Designing a minibinder for an SH3b domain-containing protein

The target is an SH3b domain-containing protein from Alphaproteobacteria.

Target sequence: MTRSHLATALRMAALCTLGAAAPAAAQPLDVPFDTYCPPDAQAACFGAATVMGLDPNGDGFLAVRTGPGTQYPMIARIHNGDRVGTYGGVGGWYAISFGPGDRLGWAHGNWLGNHIP

Starting binder sequence: MKTLIIDLKKLSPEQLKDLEDFLGELGIQNGVDPSLFTFGDDAEDFTVKIGKMKFIYDKKKGELKVEYDPSDANSQFRIDNIRRILENN

This is the structural model for those sequences.
């Protein structure tokens, strides 16, 4: 029972990081935001909202952008009734999570309502 | 039919940016070039329709007029948000 795998296993695990060619995480935002919630938070760290107020006779979408402004590229479209997580804001823009994969982005708060909390 | 008159010269820089951001996003949603709603030195007079609303910019006066039907729920929703920008920033 003399098989010590401590040093070899650790070095092989470290070398396996060279073979970890998993795709990078989701495309980085131009303006990132923190999704960390401290374990001692006195209130809920993050909220939720619903996309609302889009004109069904227009294109009927709310742009999700890489930053809080119209100068930032659109990366997705969300629609009336879609639920989003909210992570605070800059001006009239909210940092949000959206979609089945909880992608991150920025959307204009005019079309976000039913905020929780 | 009602008209909201916005004196752009009286807005703080933050209020003006918030208004431009809102109108730019509204423009994209309706096939209107959002650069139309950048009210800087290179801006030009315009009249544009978005849904049942008409937006009229007078550069000389520094005024944006918004004509709308208050019985139209989409128009009233947009007006309420414009008023929030004008009052709360």
């Amino acid at each position: 029972m003399t098989r010590s795998h401590l040093a070899t296993a650790l070095r092989m695990a470290a070398l396996c990081t060279l073979g970890a060619a998993a795709p990078a995480a989701a495309q980085p935002l131009d303006v990132p935001f923190d999704t960390y919630c401290p374990p001692d938070a006195q209130a809920a760290c993050f909220g939720a909202a619903t996309v609302m107020g889009l004109d069904p006779n227009g294109d009927g979408f709310l742009a999700v952008r890489t930053g809080p402004g119209t100068q930032y590229p659109m990366i997705a479209r969300i629609h009336n009734g879609d639920r989003v997580g909210t992570y605070g804001g800059v001006g009239g823009w909210y940092a949000i999570s959206f979609g089945p994969g909880d992608r991150l982005g920025w959307a204009h708060g005019n079309w976000l309502g039913n905020h929780i909390p | 039919m009602k008209t909201l008159i916005i004196d752009l010269k009286k807005l703080s820089p933050e209020q003006l940016k918030d208004l431009e951001d809102f109108l730019g996003e509204l423009g994209i949603q309706n096939g209107v070039d959002p650069s139309l709603f950048t009210f800087g030195d290179d801006a030009e007079d315009f009249t544009v329709k978005i849904g049942k609303m008409k937006f009229i910019y007078d550069k000389k006066k520094g005024e944006l007029k918004v004509e709308y039907d208050p019985s139209d729920a989409n128009s009233q929703f947009r007006i309420d948000n414009i008023r929030r920008i004008l009052e709360n920033n």

All structures and effects on binding here are a prediction model's presumably reasonable guesses, not measurements.

Q: Should I prioritize N74M when choosing which binders to make?

A: Yes, predicted binding rises sharply. Asn74, in the binder's second helix, lies against the target's loop residue Asp55 and hydrogen-bonds to it. Methionine gives up the bond but keeps the contact, so a longer, nonpolar side chain may simply fit this surface better. N74M is carried forward in the running best.

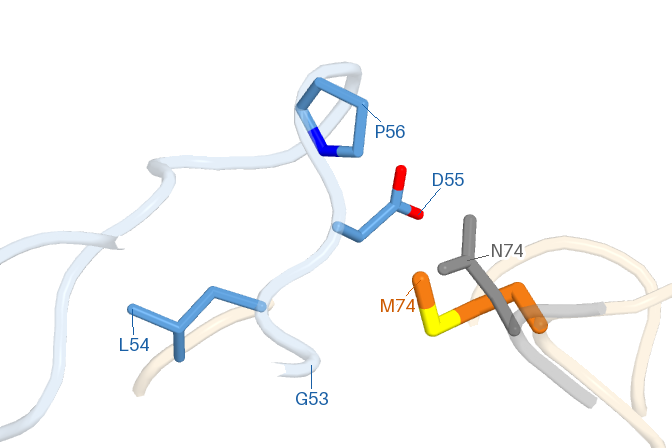
N74M near target Gly53, Leu54, Asp55 and Pro56, with the old side chain gray, the new one orange and target residues blue. Dashes in these pictures mark polar contacts in a single prediction; the discussion ignores those that don't recur across predictions.

Q: Describe the change in predicted affinity resulting from D21V.

A: Predicted affinity falls steeply. Asp21, in the binder's first helix, rests against the target's Trp93 and hydrogen-bonds to it. With valine, the model cannot place the binder reliably. Valine cannot make that bond and is less suited to helices than many residues, and either could contribute. Asp21 stays.

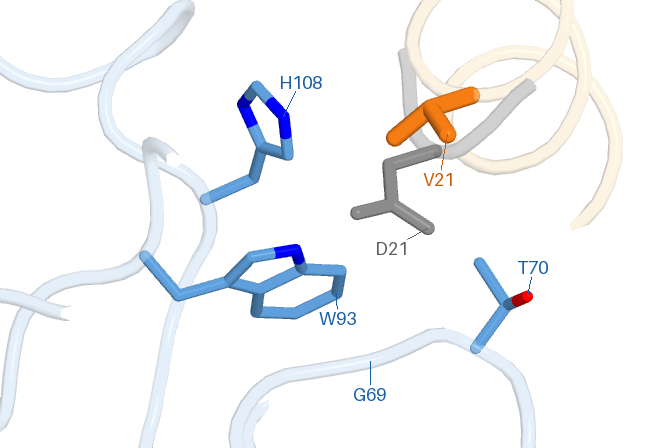
D21V with target Gly69, Thr70, Trp93 and His108.

Q: How would binding to the target shift if the binder took on R84K?

A: It would probably not shift. Neither arginine nor lysine at this position in the second helix makes lasting contact with the target, and the swap preserves the positive charge. The running best keeps Arg84.

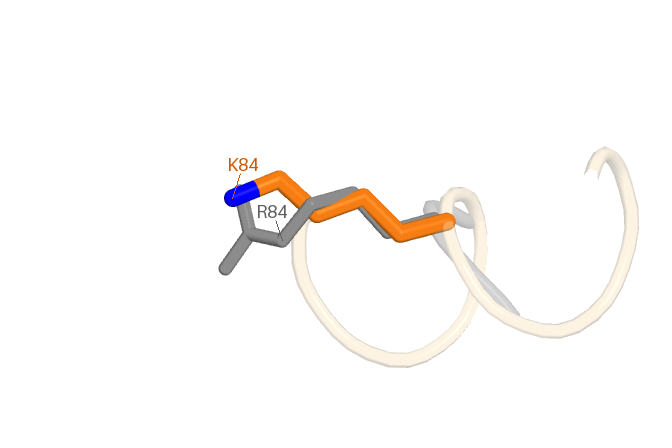
R84K, with no target residue close enough to be drawn.

Q: Does D18A deserve priority?

A: No, predicted binding falls. Asp18, in the first helix, only grazes the target's Gly91 and Gly92, and alanine loses that touch. New hydrogen bonds appear elsewhere, from binder Lys17 to target Gln71 and from binder Asp21 to target Thr70, yet the mutant still fares worse. The contacts do not readily explain this, and Asp18 remains.

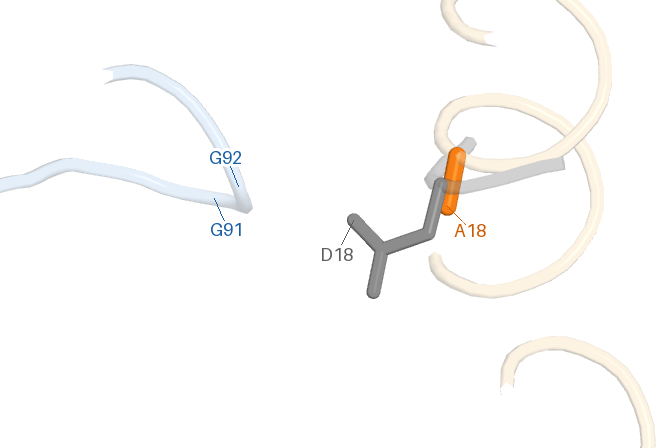
D18A beside target Gly91 and Gly92.

Q: What change in predicted affinity results from E25M?

A: It drops sharply. Binder Glu25 reaches from the first helix to the target's Thr70, Trp93, His108 and Trp111, and forms a salt bridge with Arg65. The methionine mutant has no dependable bound arrangement. Methionine offers similar length without charge, which suggests that the site needs the carboxylate. Glu25 is retained.

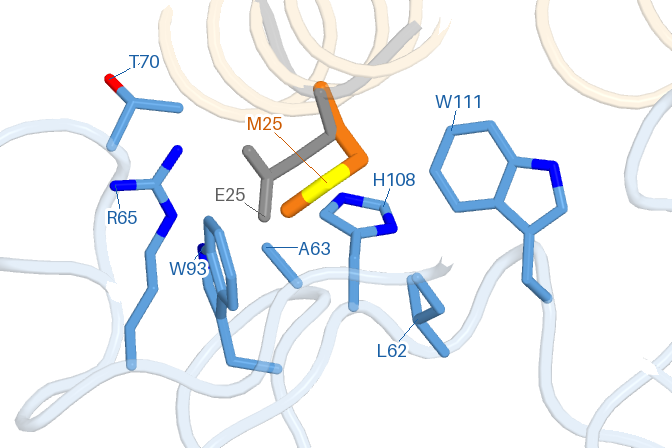
E25M laid onto the earlier design's pose, with target Leu62, Ala63, Arg65, Thr70, Trp93, His108 and Trp111.

Q: How would binding shift with F22L?

A: It would likely weaken a great deal. Phe22, in the binder's first helix, lies against the target's Asn110 and Trp111. With leucine, the model is unsure where the binder sits. Leucine is also hydrophobic, but its branched shape may fit poorly where the flat ring lay. The running best is unchanged.

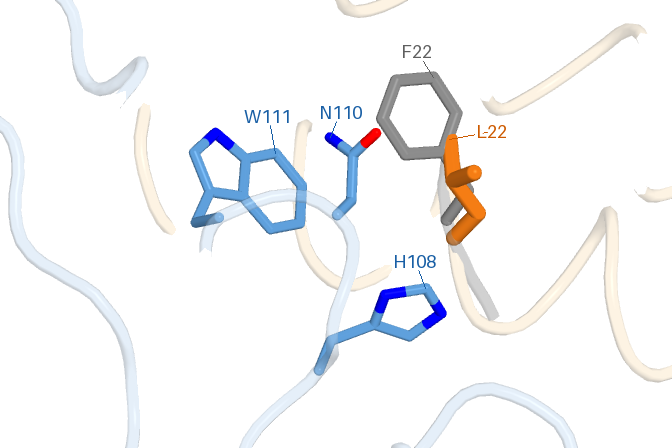
F22L with target His108, Asn110 and Trp111.

Q: Should I put E25H high on the list to make?

A: No, predicted binding falls far below that of the running best, and no reliable complex emerges. Histidine can hydrogen-bond, but it cannot supply the negative charge that binder Glu25 presents to target Arg65. Its ring may also be awkward among the target's Trp93, His108 and Trp111. Glu25 stays.

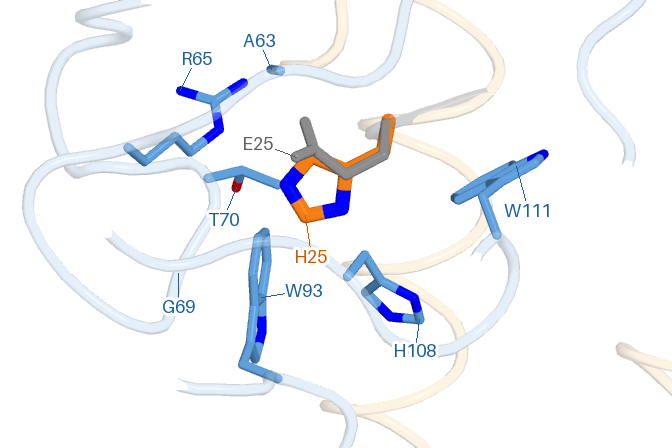
E25H laid onto the earlier design's pose, with target Ala63, Arg65, Gly69, Thr70, Trp93, His108 and Trp111.

Q: Describe what G31M does to predicted affinity.

A: It lowers it greatly. Gly31 sits in a binder loop and has no persistent contact with the target. Methionine brushes the target's Asp59, and binder Met74 gains contact with target Leu54, so these contacts do not account for the loss. The loop may need a backbone conformation that glycine adopts most easily. Gly31 is kept.

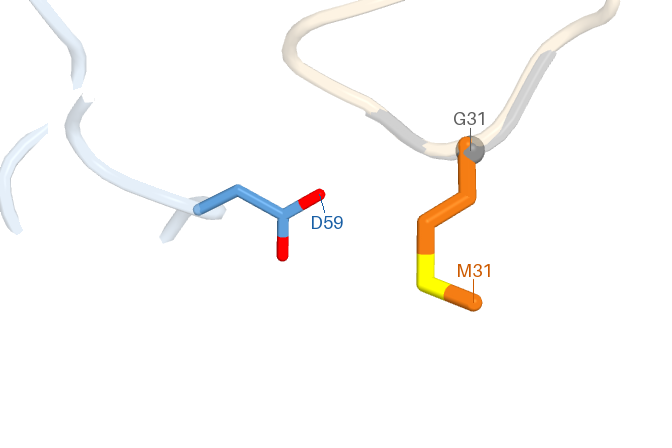
G31M near target Asp59.

Q: How would binding change if the binder took on M74D?

A: It would likely become much weaker. Binder Met74 rests on the target's Asp55, and with aspartate in its place the model finds no convincing way to dock the binder. Repulsion between neighboring carboxylates is a plausible cause, since both uncharged residues, asparagine and methionine, give a placed complex. Met74 stays in the running best.

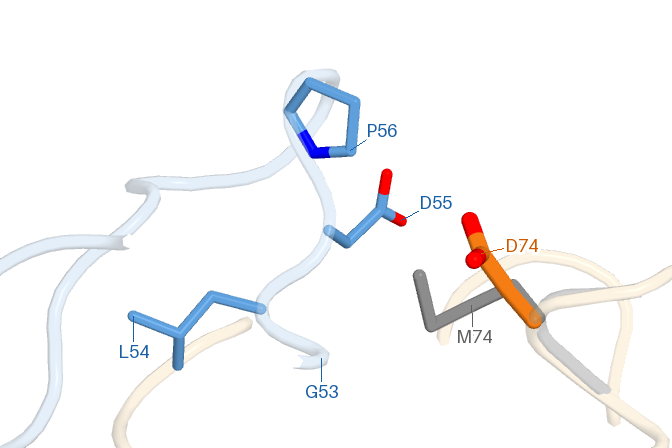
M74D laid onto the earlier design's pose, with target Gly53, Leu54, Asp55 and Pro56.

Q: Is K17S a mutant to prioritize?

A: No, predicted binding declines. Lys17, in the binder's first helix, lightly touches the target's Pro68, Gly69 and Trp93, and serine does not hold those contacts. A hydrogen bond appears between binder Asn81 and target Asn110 but evidently does not compensate. Lysine's reach or charge may help at this edge, and it is retained.

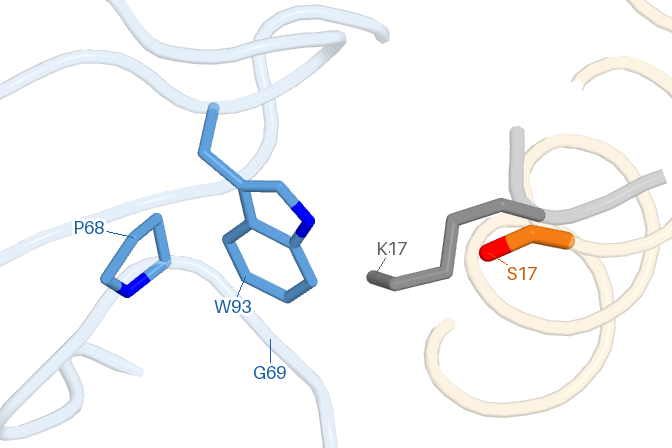
K17S with target Pro68, Gly69 and Trp93.

Q: Describe the effect of F77Y on predicted affinity.

A: Predicted affinity falls steeply. Phe77, in the binder's second helix, lies against target Gly53. Tyrosine instead hydrogen-bonds to the backbone of target Asn110. Binder Asn81 also bonds to Asn110, and binder Ile28 gains contact with the target's own Met74. Making room for the hydroxyl may cost a close fit against Gly53 that is worth more than these additions. Phe77 stays.

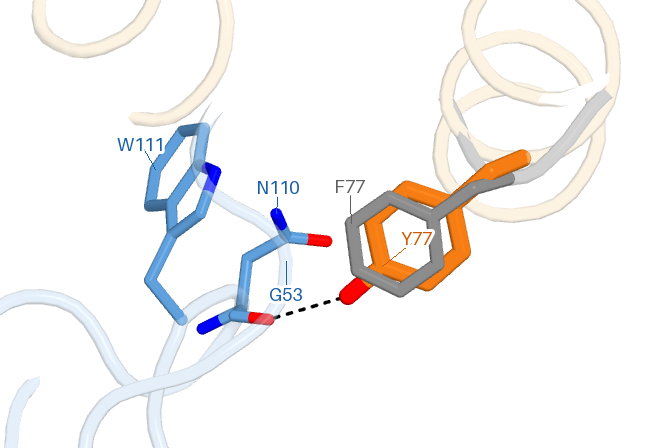
F77Y with target Gly53, Asn110 and Trp111.

Q: How would binding to the target respond to D21H?

A: It would likely weaken severely. As with valine, the binder's position becomes uncertain once Asp21 no longer meets target Trp93. Histidine is polar but bulkier and lacks the negative charge, so the site seems to favor a small carboxylate over polarity in general. The running best still carries only N74M.

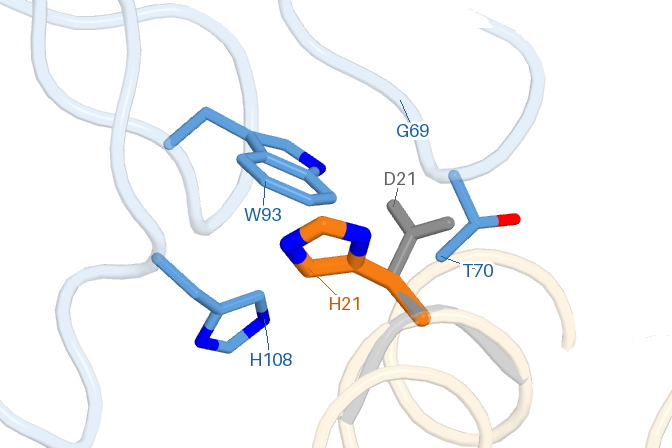
D21H laid onto the earlier design's pose, with target Gly69, Thr70, Trp93 and His108.

Q: Should I prioritize I28E?

A: Yes, predicted binding rises. Ile28, in the binder's first helix, contacts target Phe61. Glutamate keeps that contact, reaches the target's Met74 and forms a salt bridge with Arg65, already the partner of binder Glu25. Binder Pro34 also settles against target Thr70. Glutamate probably suits the spot because its carbon stem can lie along nonpolar neighbors while its tip pairs with the arginine. I28E joins N74M in the running best.

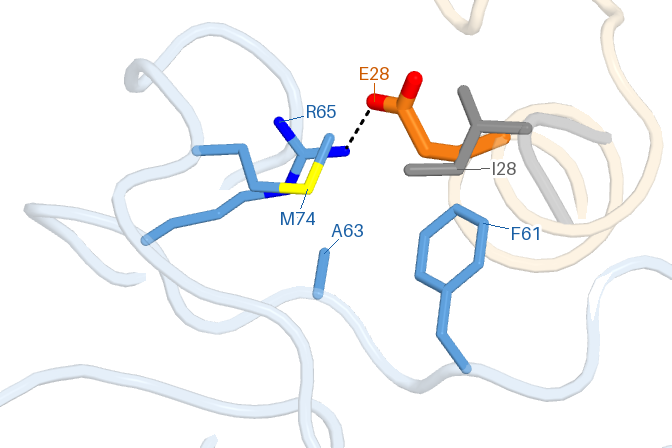
I28E with target Phe61, Ala63, Arg65 and Met74.

Q: What happens to predicted affinity with Q29L?

A: It falls sharply. Gln29, in the binder's first helix, sits against the target's Leu54 and Trp111. Although those neighbors are hydrophobic, the leucine mutant cannot be positioned with confidence. Glutamine's unbranched stem or polar tip may be needed: in the starting design, its side chain hydrogen-bonds to the backbone of target Phe61. Gln29 remains.

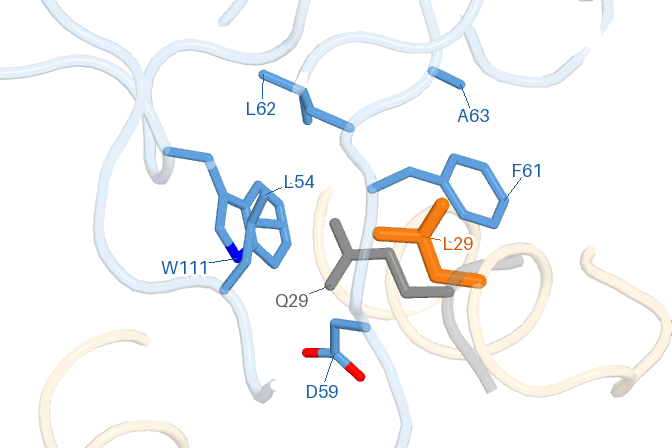
Q29L with target Leu54, Asp59, Phe61, Leu62, Ala63 and Trp111.

Q: How would binding shift if the binder took on E25L?

A: It would likely weaken greatly. Leucine keeps glutamate's contacts with target Thr70, Trp93, His108 and Trp111 but loses the salt bridge to Arg65. Binder Met74 gains contact with target Gly53, while binder Asp21, Glu28 and Pro34 lose their packing against target Trp93, Met74 and Thr70, respectively. Together with the methionine and histidine mutants, this suggests that filling the site is not enough without the charge. Glu25 stays.

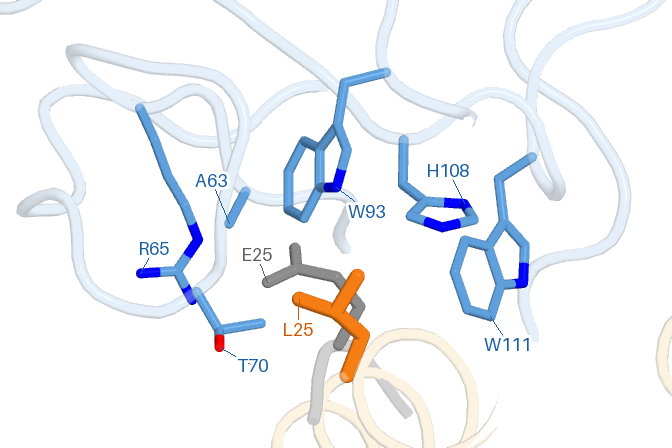
E25L with target Ala63, Arg65, Thr70, Trp93, His108 and Trp111.

Q: Should I favor F22T when choosing binders to make?

A: There is no particular reason to, as predicted binding is about the same. Threonine trades the binder ring's contacts with target Asn110 and Trp111 for a hydrogen bond to Asn110. An aromatic residue is therefore not essential here. The new bond may offset the lost packing, an option leucine lacks, although leucine was tried before I28E was present. The running best keeps Phe22.

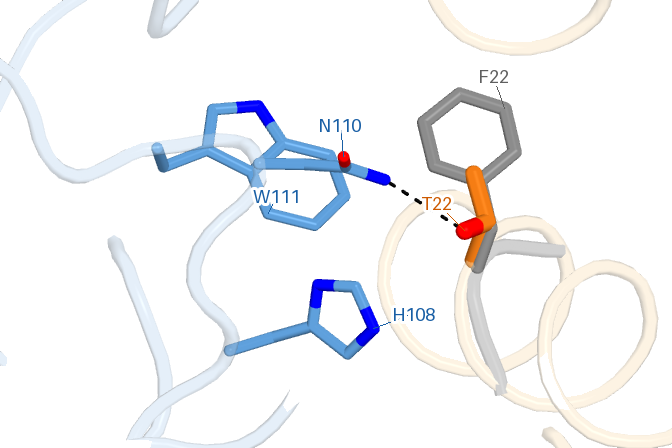
F22T with target His108, Asn110 and Trp111.

Q: Describe the change in predicted affinity resulting from K17R.

A: Predicted affinity holds steady. In place of binder Lys17's glancing contacts with target Pro68, Gly69 and Trp93, arginine hydrogen-bonds to the backbone of Pro68. Since serine fares worse, a long, positive side chain seems to matter more than this particular bond. Lys17 stays.

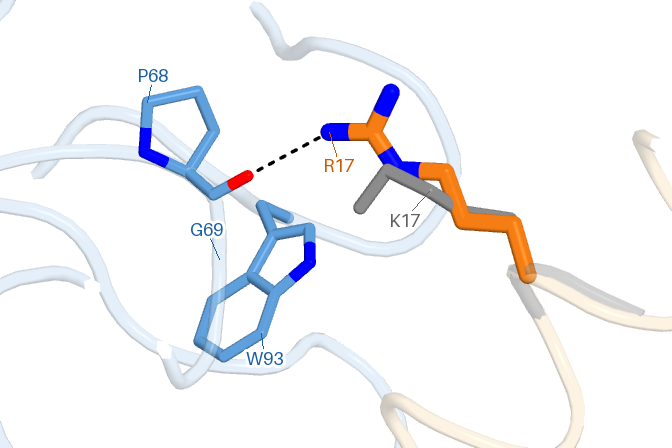
K17R with target Pro68, Gly69 and Trp93.

Q: How would binding to the target shift with E28D?

A: It would likely weaken. Aspartate keeps the salt bridge to target Arg65 but loses binder Glu28's contacts with target Phe61 and Met74. Binder Gln29 also loses contact with target Leu54. Being a carbon shorter, aspartate apparently supplies the charge without the packing, whereas isoleucine supplies some packing without the charge. Glu28 is kept.

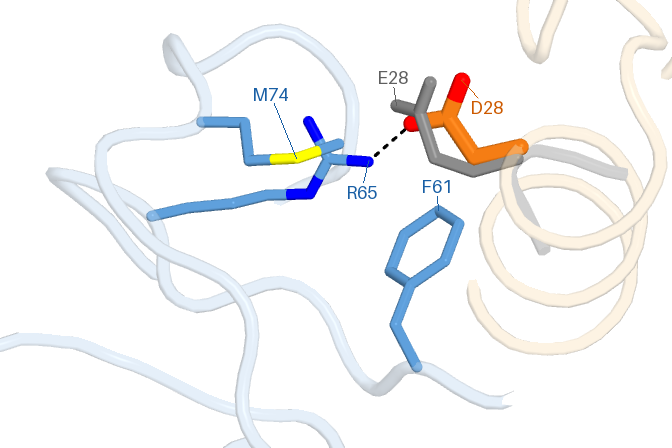
E28D with target Phe61, Arg65 and Met74.

The best design overall carries I28E/N74M. It is predicted to bind far better than the starting design, and its interface is modelled with confidence.

Final binder sequence: MKTLIIDLKKLSPEQLKDLEDFLGELGEQNGVDPSLFTFGDDAEDFTVKIGKMKFIYDKKKGELKVEYDPSDAMSQFRIDNIRRILENN

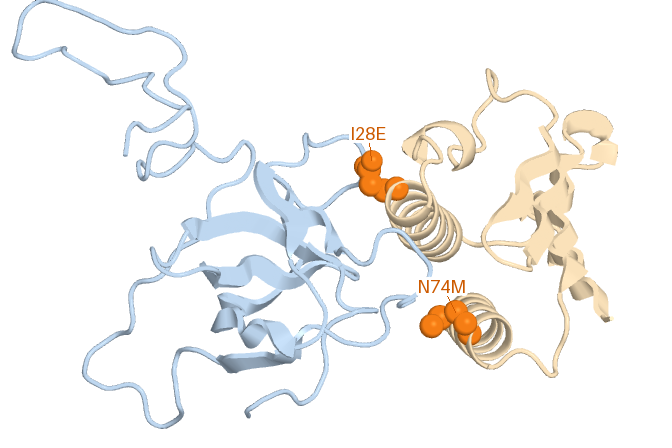
The whole final complex, with the target pale blue, the binder pale orange and the side chains that differ from the start as orange spheres.

Q: What does this target want from a binder?

A: The predictions favor a first helix that presents acidic side chains of the right length. Binder Glu25 pairs with target Arg65 while lying among Trp93, His108 and Trp111, Glu28 pairs with the same arginine while covering Phe61 and Met74, and Asp21 hydrogen-bonds to Trp93. Binder Gln29 is preferred against target Leu54 and Trp111, and position 22 accepts phenylalanine or threonine beside target Asn110. Binder Leu26 also touches Trp111, though it is never varied. Around the edges, the predictions favor lysine or arginine at 17, aspartate at 18 and glycine at 31.

On the second helix, they favor methionine at 74 against target Asp55 and phenylalanine over tyrosine at 77. Binder Arg78 forms a salt bridge with Asp55 and Asn81 hydrogen-bonds to target Asn110, but neither is tested. Position 84 accepts arginine or lysine.

The predictions argue against removing the carboxylate at binder position 21 or 25, shortening Glu28, placing an acid at 74, or using leucine at 22 or 29. An extra hydrogen bond alone is no assurance of better predicted binding.